Student: The target is a bacterial DUF1840 domain-containing protein: MLEPNGRQMLEIIGKGDSASGDKGILLPAEMPAAITALNVAVALDEQTRRDAQEREDASPRAEGISLRQRAAPFIDMLKRCHHADKEIVWGV

The starting nanobody, numbered sequentially rather than by an antibody scheme, is: QVQLVESGGGLVRTGGSLRLSCAASGSISSYYLFKWYRQAPGLQREWIATILTPDVILYASSVEGRFTGSRENEETVYLYLNNLEPEDTAVYYCEVYRLSTGEKYWGQGTQVTVSS

This is the structural model for those sequences.
């Protein structure tokens, strides 16, 4: 099973548990768009946090590792697999 | 907390086009990603698209080039279905996914039927 961080990355790119149960594939041709989507999701998360802090009723940040930090290993893996023309398969 | 209403489905001929809408209501306090899925009778639900921003949209390879997503605002997205085939017949679902929490909400779906 994927770690919780890896599962969230799959959810962002449309390969989460609702698509095919707990298994799937990501082809090299799909990886550039996935990398773009993950970078955009990180930027959106950071914008949302800035907007919340600018409000008078903003709560203190309660996060440990940011989405940027959680996504970085996954993005690096996508770049390496894309360069190597290797698909990513999970499940069985 | 968040309710989704899909609309715009219907009966069309092969080669036809439809526009689906998804409108979110309820407490929206942070950005949500919108996703489109579909489910034909007897099959697993299939991911179609993820709409992150008006300019950044991911598509499943099965629909790329024929379907176009768009985002009107934070609460409303569309899915344009072009060059429809009978195999596209399904109930189409919208999902919102909250990045900060992982919360997901689904609509009840809208039926698309493509006749030959």
């Amino acid at each position: 099973m994927l770690e919780p961080n890896g599962r969230q990355m799959l959810e962002i790119i449309g390969k989460g548990d609702s698509a095919s149960g707990d298994k799937g594939i990501l082809l090299p041709a799909e990886m550039p768009a996935a990398i773009t989507a993950l970078n955009v999701a990180v930027a959106l998360d950071e914008q949302t946090r800035r907007d919340a802090q600018e409000r008078e009723d903003a709560s203190p940040r309660a996060e440990g590792i940011s989405l940027r930090q959680r996504a970085a290993p996954f993005i690096d893996m996508l770049k390496r697999c894309h360069h190597a023309d290797k698909e990513i398969v999970w499940g069985v | 907390q968040v309710q989704l209403v899909e609309s715009g489905g219907g009966l069309v001929r092969t080669g036809g086009s439809l526009r689906l809408s998804c409108a979110a209501s309820g407490s929206i306090s942070s950005y949500y990603l919108f996703k489109w899925y579909r489910q034909a009778p007897g099959l697993q639900r299939e991911w179609i698209a993820t709409i992150l921003t008006p300019d950044v949209i991911l598509y499943a390879s099965s629909v790329e080039g024929r379907f176009t997503g768009s985002r009107e605002n934070e609460e409303t997205v569309y899915l344009y279905l072009n060059n429809l085939e009978p195999e596209d017949t399904a109930v189409y679902y919208c999902e919102v996914y909250r990045l900060s929490t992982g919360e997901k909400y689904w609509g009840q779906g809208t039926q698309v039927t493509v006749s030959s």

Tutor: Every structure and outcome here is computed, with nothing measured in a lab.

Student: What is the binding consequence of p.Leu52Asp with p.Val56Thr?

Tutor: Greatly reduced binding is predicted, with no reliable pose. In the starting design, our baseline, these CDR2 residues both touch the target's Val40, and Leu52 also covers Ala37 and Ala41. Polar groups probably pay to shed water against this nonpolar helix face and get little back.

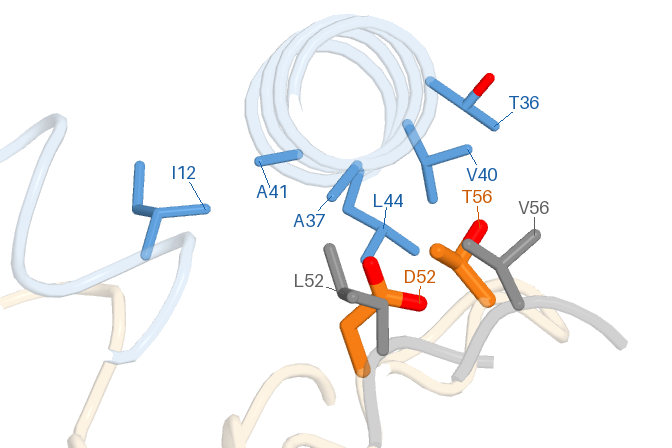
Changes p.Leu52Asp and p.Val56Thr are overlaid on the baseline pose near target Ala37, Val40 and Ala41, with old side chains gray, new ones orange and target residues blue. Only one of the repeated predictions is pictured each time, with dashes for its possible hydrogen bonds; a bond that most other predictions lack is treated as absent in the text.

Student: Would the binder do better or worse after p.Tyr97Leu, p.Thr101Gly and p.Lys104His in CDR3?

Tutor: Neither, it should be similar. Leu97 loses tyrosine's hydrogen bond to target Gln8 but lies against Glu11 and Ile12. His104 hydrogen-bonds to target Glu11, replacing lysine's salt bridges to Glu11 and Asp17. Position 101 makes no lasting contact either way.

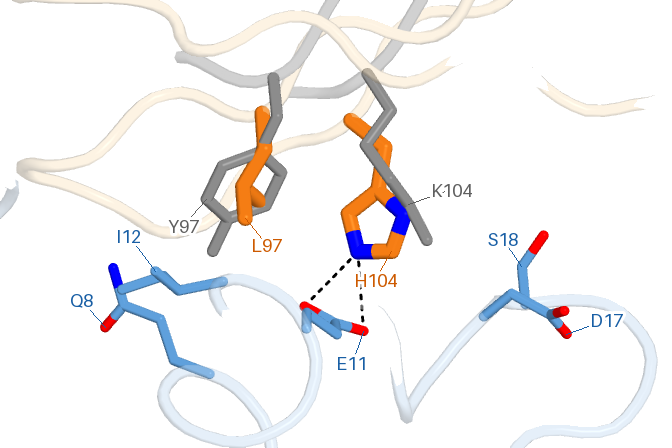
Changes p.Tyr97Leu and p.Lys104His appear with target Gln8, Glu11, Ile12 and Asp17.

Student: What do you predict for target engagement with p.Thr50Val?

Tutor: Probably no change. Both of these similarly shaped CDR2 side chains only graze target Ile12, Ile13 and Gly14, so the hydroxyl seems to matter little in this baseline.

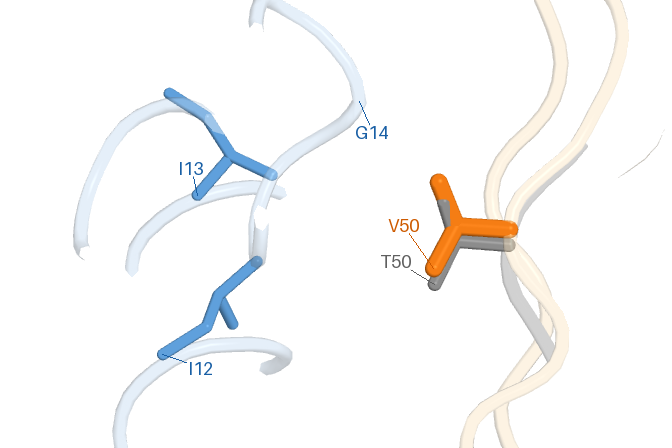
Change p.Thr50Val appears with target Ile12, Ile13 and Gly14.

Student: Do p.Ser30Asp, p.Tyr32Phe and p.Tyr97Arg make a weaker binder?

Tutor: No, predicted binding is about the same. Asp30 in CDR1 pairs with target Arg61, while position 32 stays off the interface. Arg97 trades a hydrogen bond to target Gln8 for a salt bridge to Glu11, but the binder's Lys35 and Lys104 lose theirs to that glutamate. Gains and losses may cancel.

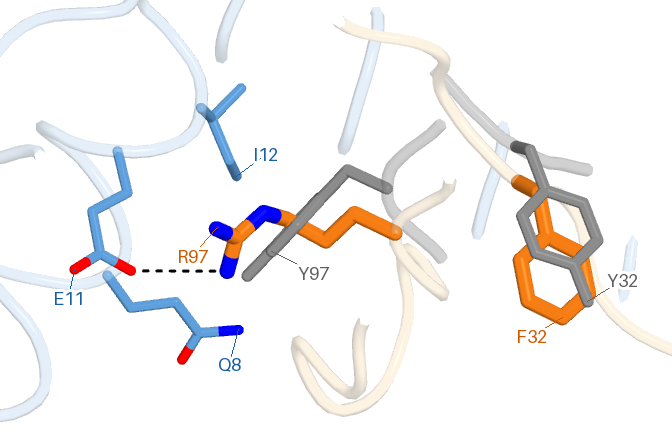
Changes p.Tyr97Arg and p.Tyr32Phe appear with target Gln8, Glu11 and Ile12.

Student: How would you summarise binding with p.Tyr31His, p.Leu33Tyr and p.Leu99Ile?

Tutor: Sharply reduced, by prediction, and the pose is uncertain. In the baseline, CDR1's Tyr31 rests on target Leu44, Gln47 and Thr48, and Leu33 on Ile12. CDR3's Leu99 fits against target Ile12, Ala41 and Leu44, with its backbone bonded to Gln8. Extra bulk or different branching could spoil that fit, but no change can be singled out.

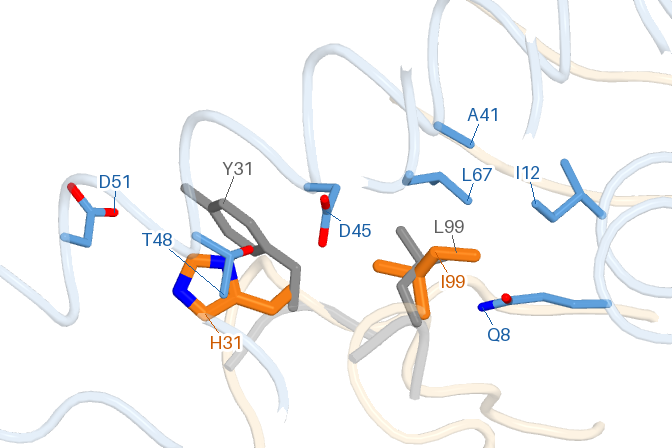
Changes p.Leu99Ile and p.Tyr31His appear with target Gln8, Ile12, Ala41 and Thr48.

Student: Better or worse after p.Ser29Asn and p.Tyr31Asn?

Tutor: Better, the prediction says, so this variant becomes the baseline. Asn31 replaces the ring's packing with hydrogen bonds to target Asp45 and Thr48, while Asn29 just brushes Thr48. Elsewhere, the binder's Thr50 gains a hydrogen bond to the backbone of target Ile12. A small amide plausibly suits the polar part of this helix, though the two changes share the credit.

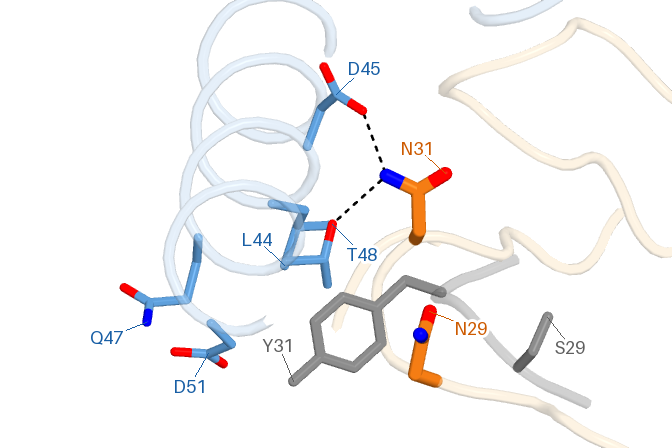
Changes p.Tyr31Asn and p.Ser29Asn appear with target Leu44, Asp45 and Thr48.

Student: What happens to engagement with p.Lys35Asn and p.Thr50Val?

Tutor: Probably far weaker engagement, with no dependable pose. The binder's Lys35 hydrogen-bonds to the backbone of target Glu11, which asparagine may be too short to reach. Valine at 50 was tolerated earlier, but it now removes a hydroxyl that likely supplies the bond to target Ile12, so either change could matter.

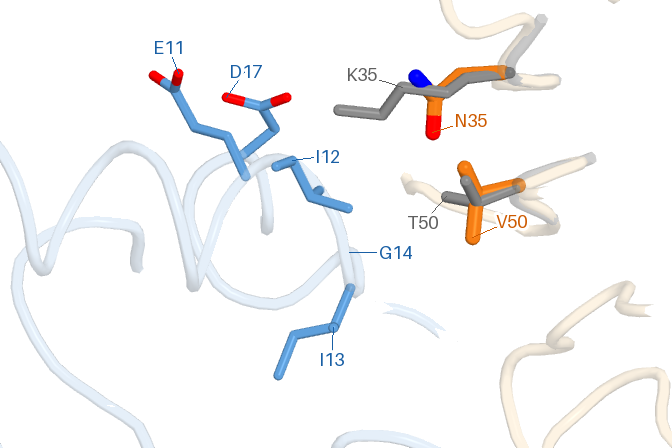
Changes p.Thr50Val and p.Lys35Asn are overlaid on the baseline pose near target Glu11, Ile12 and Gly14.

Student: Is the binder weaker with p.Leu52Asn, p.Tyr97Ile and p.Gly102Ala?

Tutor: Yes, it is predicted to be much weaker, and its placement is unclear. Tyr97 loses the hydroxyl it offered target Glu11, and Gly102 only skimmed Gln8. Since position 97 has tolerated other residues, I suspect Asn52, a polar group facing target Ala37, Val40 and Ala41.

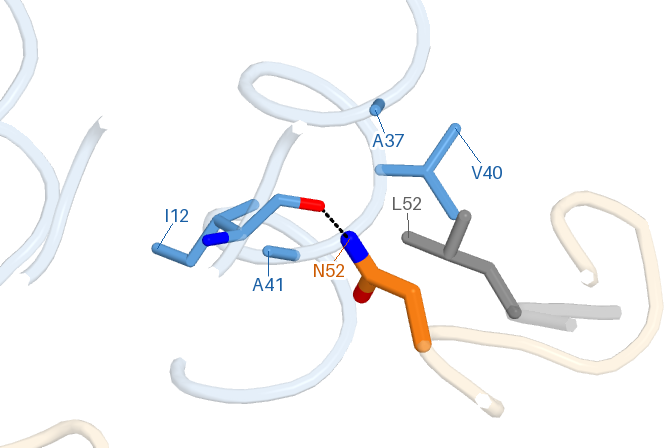
Change p.Leu52Asn appears with target Ala37, Val40 and Ala41.

Student: What is the consequence of p.Asn31Gln alone?

Tutor: Reduced binding is expected. Gln31 still bonds to target Asp45 and touches Thr48, but the hydrogen bond to Thr48 disappears, as does the one from binder Thr50 to target Ile12. The amide is the same, so the extra carbon probably puts it out of register.

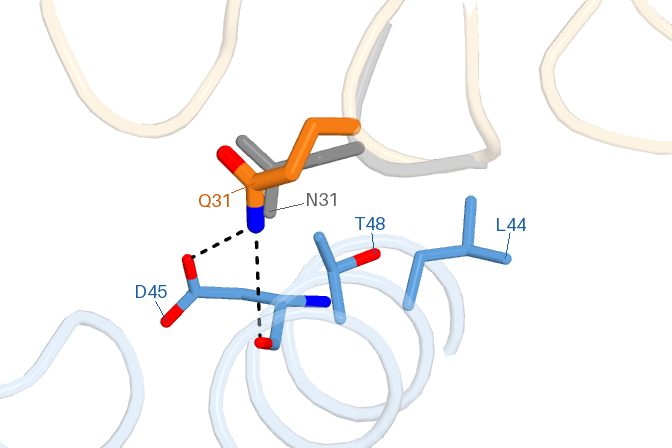
Change p.Asn31Gln appears with target Leu44, Asp45 and Thr48.

Student: Would p.Lys35Asn with p.Leu99His bind better or worse?

Tutor: Much worse, apparently, as the prediction settles on no trustworthy pose. Leu99 sits among target Ile12, Ala41, Leu44 and Leu67, a greasy site where a polar ring seems ill suited. Shortening Lys35 also threatens its bond to the target's Glu11 backbone, so the cause stays ambiguous.

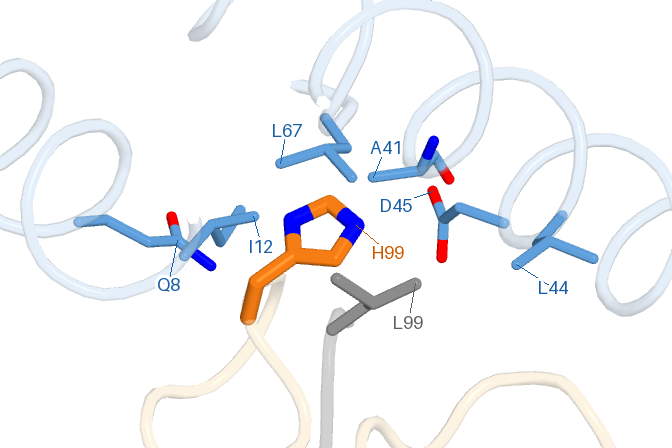
Change p.Leu99His is overlaid on the baseline pose near target Ile12, Ala41, Leu44 and Leu67.

Student: What is your prediction for p.Asn29Asp with p.Glu95Lys?

Tutor: Engagement probably stays level. Position 29 still just grazes target Thr48. In CDR3, Glu95 had no stable contact, whereas Lys95 forms a salt bridge with target Glu11. However, the binder's Thr50 and Tyr97 lose their hydrogen bonds, perhaps offsetting the gain.

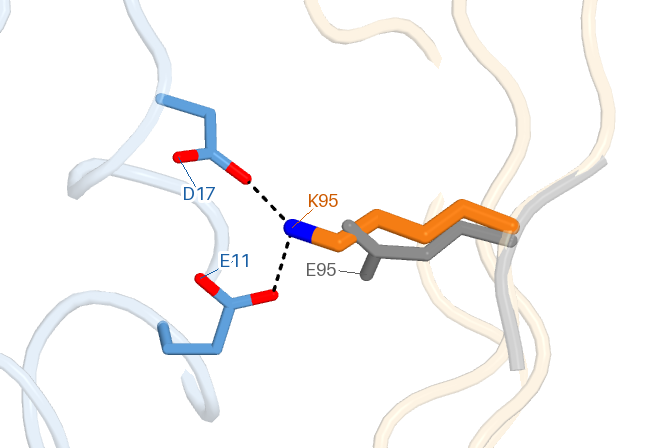
Change p.Glu95Lys appears with target Glu11 and Asp17.

Student: Do p.Ser30Arg and p.Leu99Asn weaken binding?

Tutor: Yes, severely in the prediction, which finds no convincing pose. Ser30 only skirts target Leu44 and Thr48, so the likelier cause is Asn99, a polar amide in leucine's hydrophobic site by target Ile12 and Leu67. The bulky Arg30 could contribute too.

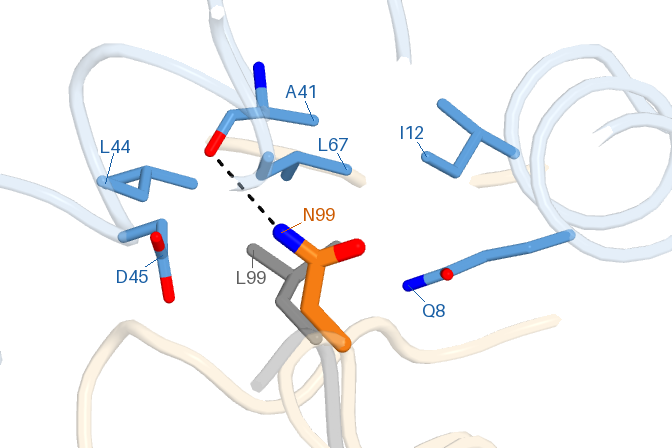
Change p.Leu99Asn appears with target Ile12, Ala41, Leu44 and Leu67.

Student: How would you sum up p.Gly102Glu?

Tutor: Enhanced binding is predicted, making this the new baseline. Glycine hardly touched target Gln8, whereas glutamate gives CDR3 a side chain to lay against it. The binder's Leu33 also regains contact with target Ile12, and Lys35 its salt bridge to Glu11, although Tyr97 loses contacts with both. The added packing may help, but the benefit could be partly indirect.

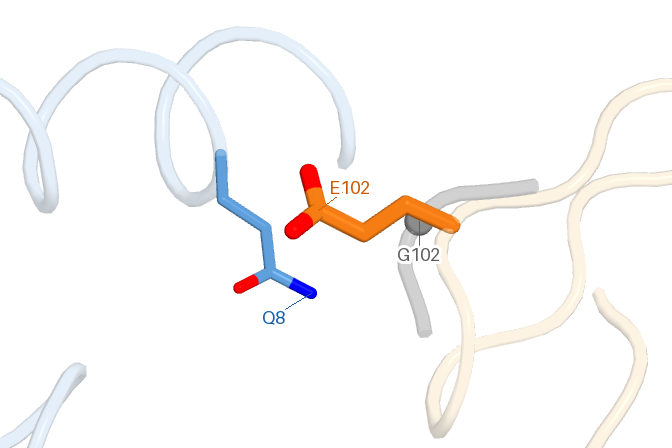
Change p.Gly102Glu appears with target Gln8.

Student: Better or worse with p.Asn31Leu, p.Thr53Ile and p.Leu58Phe?

Tutor: Far worse, by prediction, without a credible pose. Leucine cannot make Asn31's hydrogen bonds to target Asp45 and Thr48. In CDR2, Thr53 rests on target Leu44, and Leu58 on Ile13, Ala33 and Ala37, where larger side chains might crowd the fit. These effects cannot be separated.

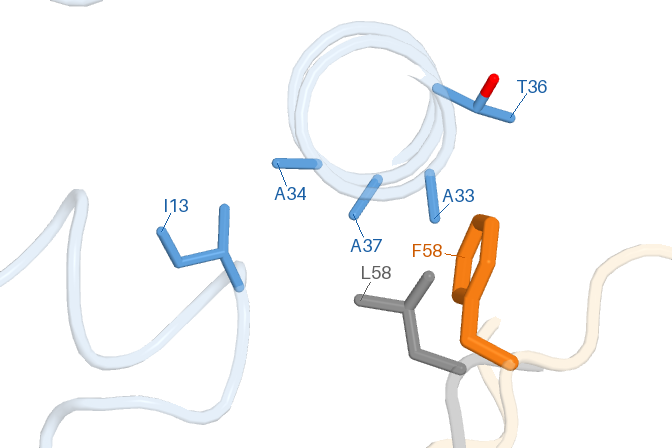
Change p.Leu58Phe appears with target Ile13, Ala33 and Ala37.

Student: What would p.Leu33Ser with p.Leu52Asn do to engagement?

Tutor: Probably weaken it greatly, and no pose is reliable. The binder gives up the leucines covering target Ile12 and the Ala37, Val40 and Ala41 patch. Each variant with a polar residue at 52 fares this badly, which suggests a need for hydrophobic packing, although none tests it alone.

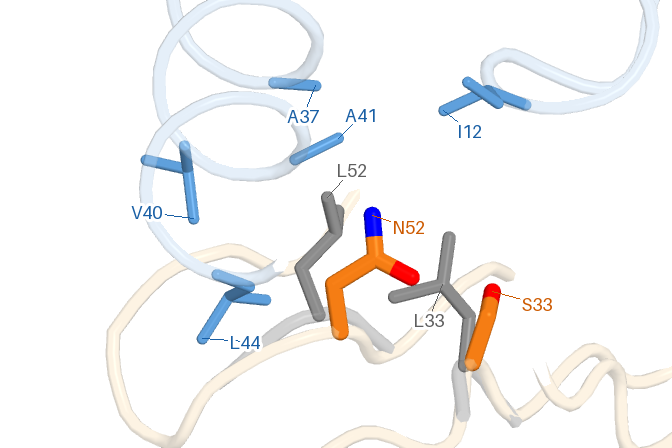
Changes p.Leu52Asn and p.Leu33Ser are overlaid on the baseline pose near target Ile12, Ala37, Val40 and Ala41.

Student: Do p.Ser30Ala, p.Leu58Ile and p.Lys104Gln make it weaker?

Tutor: No, it is predicted to be stronger, and all three enter the baseline. Ala30 stays peripheral, and Ile58 keeps leucine's contacts with target Ile13, Ala33 and Ala37. Gln104 swaps a salt bridge to target Glu11 for hydrogen bonds to Glu11 and Ser18. Framework residues Tyr37 and Arg45 now meet target Ser18 too. A better hold on that loop may explain the gain, though no change is isolated.

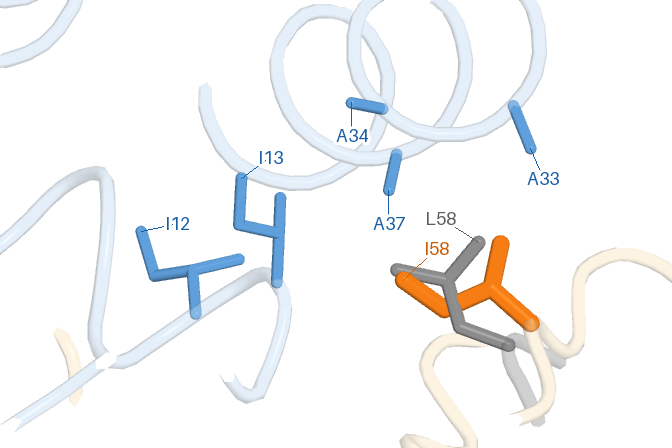
Change p.Leu58Ile appears with target Ile13, Ala33 and Ala37.

Student: What is the binding consequence of p.Asn31Lys?

Tutor: Greatly reduced binding is predicted. Lys31 reaches target Asp51 for a salt bridge but gives up the hydrogen bonds to Asp45 and Thr48. The framework's Tyr37 and Arg45 also lose contact with target Ser18. As with glutamine, the longer side chain seems to miss asparagine's fit, and charge does not compensate.

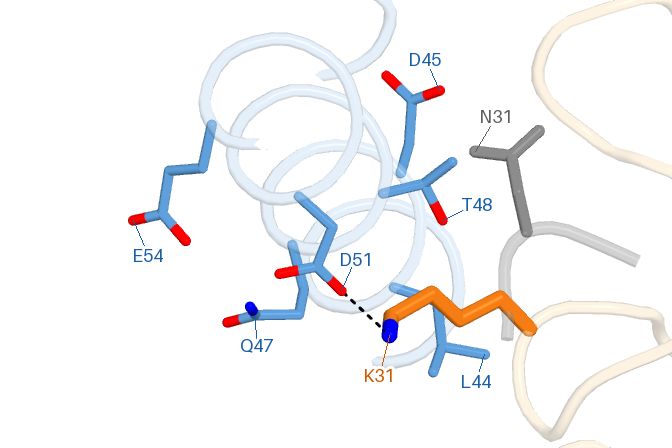
Change p.Asn31Lys appears with target Asp45, Thr48 and Asp51.

Student: Which design is best overall?

Tutor: The one carrying p.Ser29Asn, p.Ser30Ala, p.Tyr31Asn, p.Leu58Ile, p.Gly102Glu and p.Lys104Gln. Its predicted binding is far better than the starting design's, though the modelled interface is only moderately certain.

Its sequence is: QVQLVESGGGLVRTGGSLRLSCAASGSINANYLFKWYRQAPGLQREWIATILTPDVIIYASSVEGRFTGSRENEETVYLYLNNLEPEDTAVYYCEVYRLSTEEQYWGQGTQVTVSS

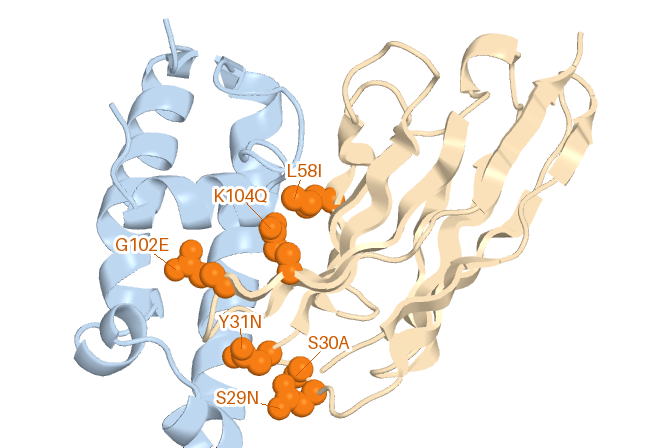
The final complex shows the target in pale blue, the binder in pale orange and side chains differing from the start as orange spheres.

Student: So what does this target want from a binder?

Tutor: The predictions favor an aliphatic core: binder Leu52 and Val56 on the helix face around target Val40, Ile58 by Ile13 and Ala33, and Leu33 and Leu99 on Ile12.

Around it, they favor well-placed polar groups. The clearest is binder Asn31, bonding to target Asp45 and Thr48. Lys35 and Thr50 hold the target backbone at Glu11 and Ile12, and Gln104 links Glu11 and Ser18. Glu102 lies against target Gln8 and, in the final model, pairs with Arg61. Binder positions 29, 30, 95 and 97 look more forgiving.

The predictions argue against lengthening Asn31 to glutamine or lysine. From combined changes only, they also discourage polar residues at 52 or 99, shortening Lys35, and aromatic rings at 33 or 58. A new salt bridge alone is a poor guide, since it can come at the cost of existing contacts.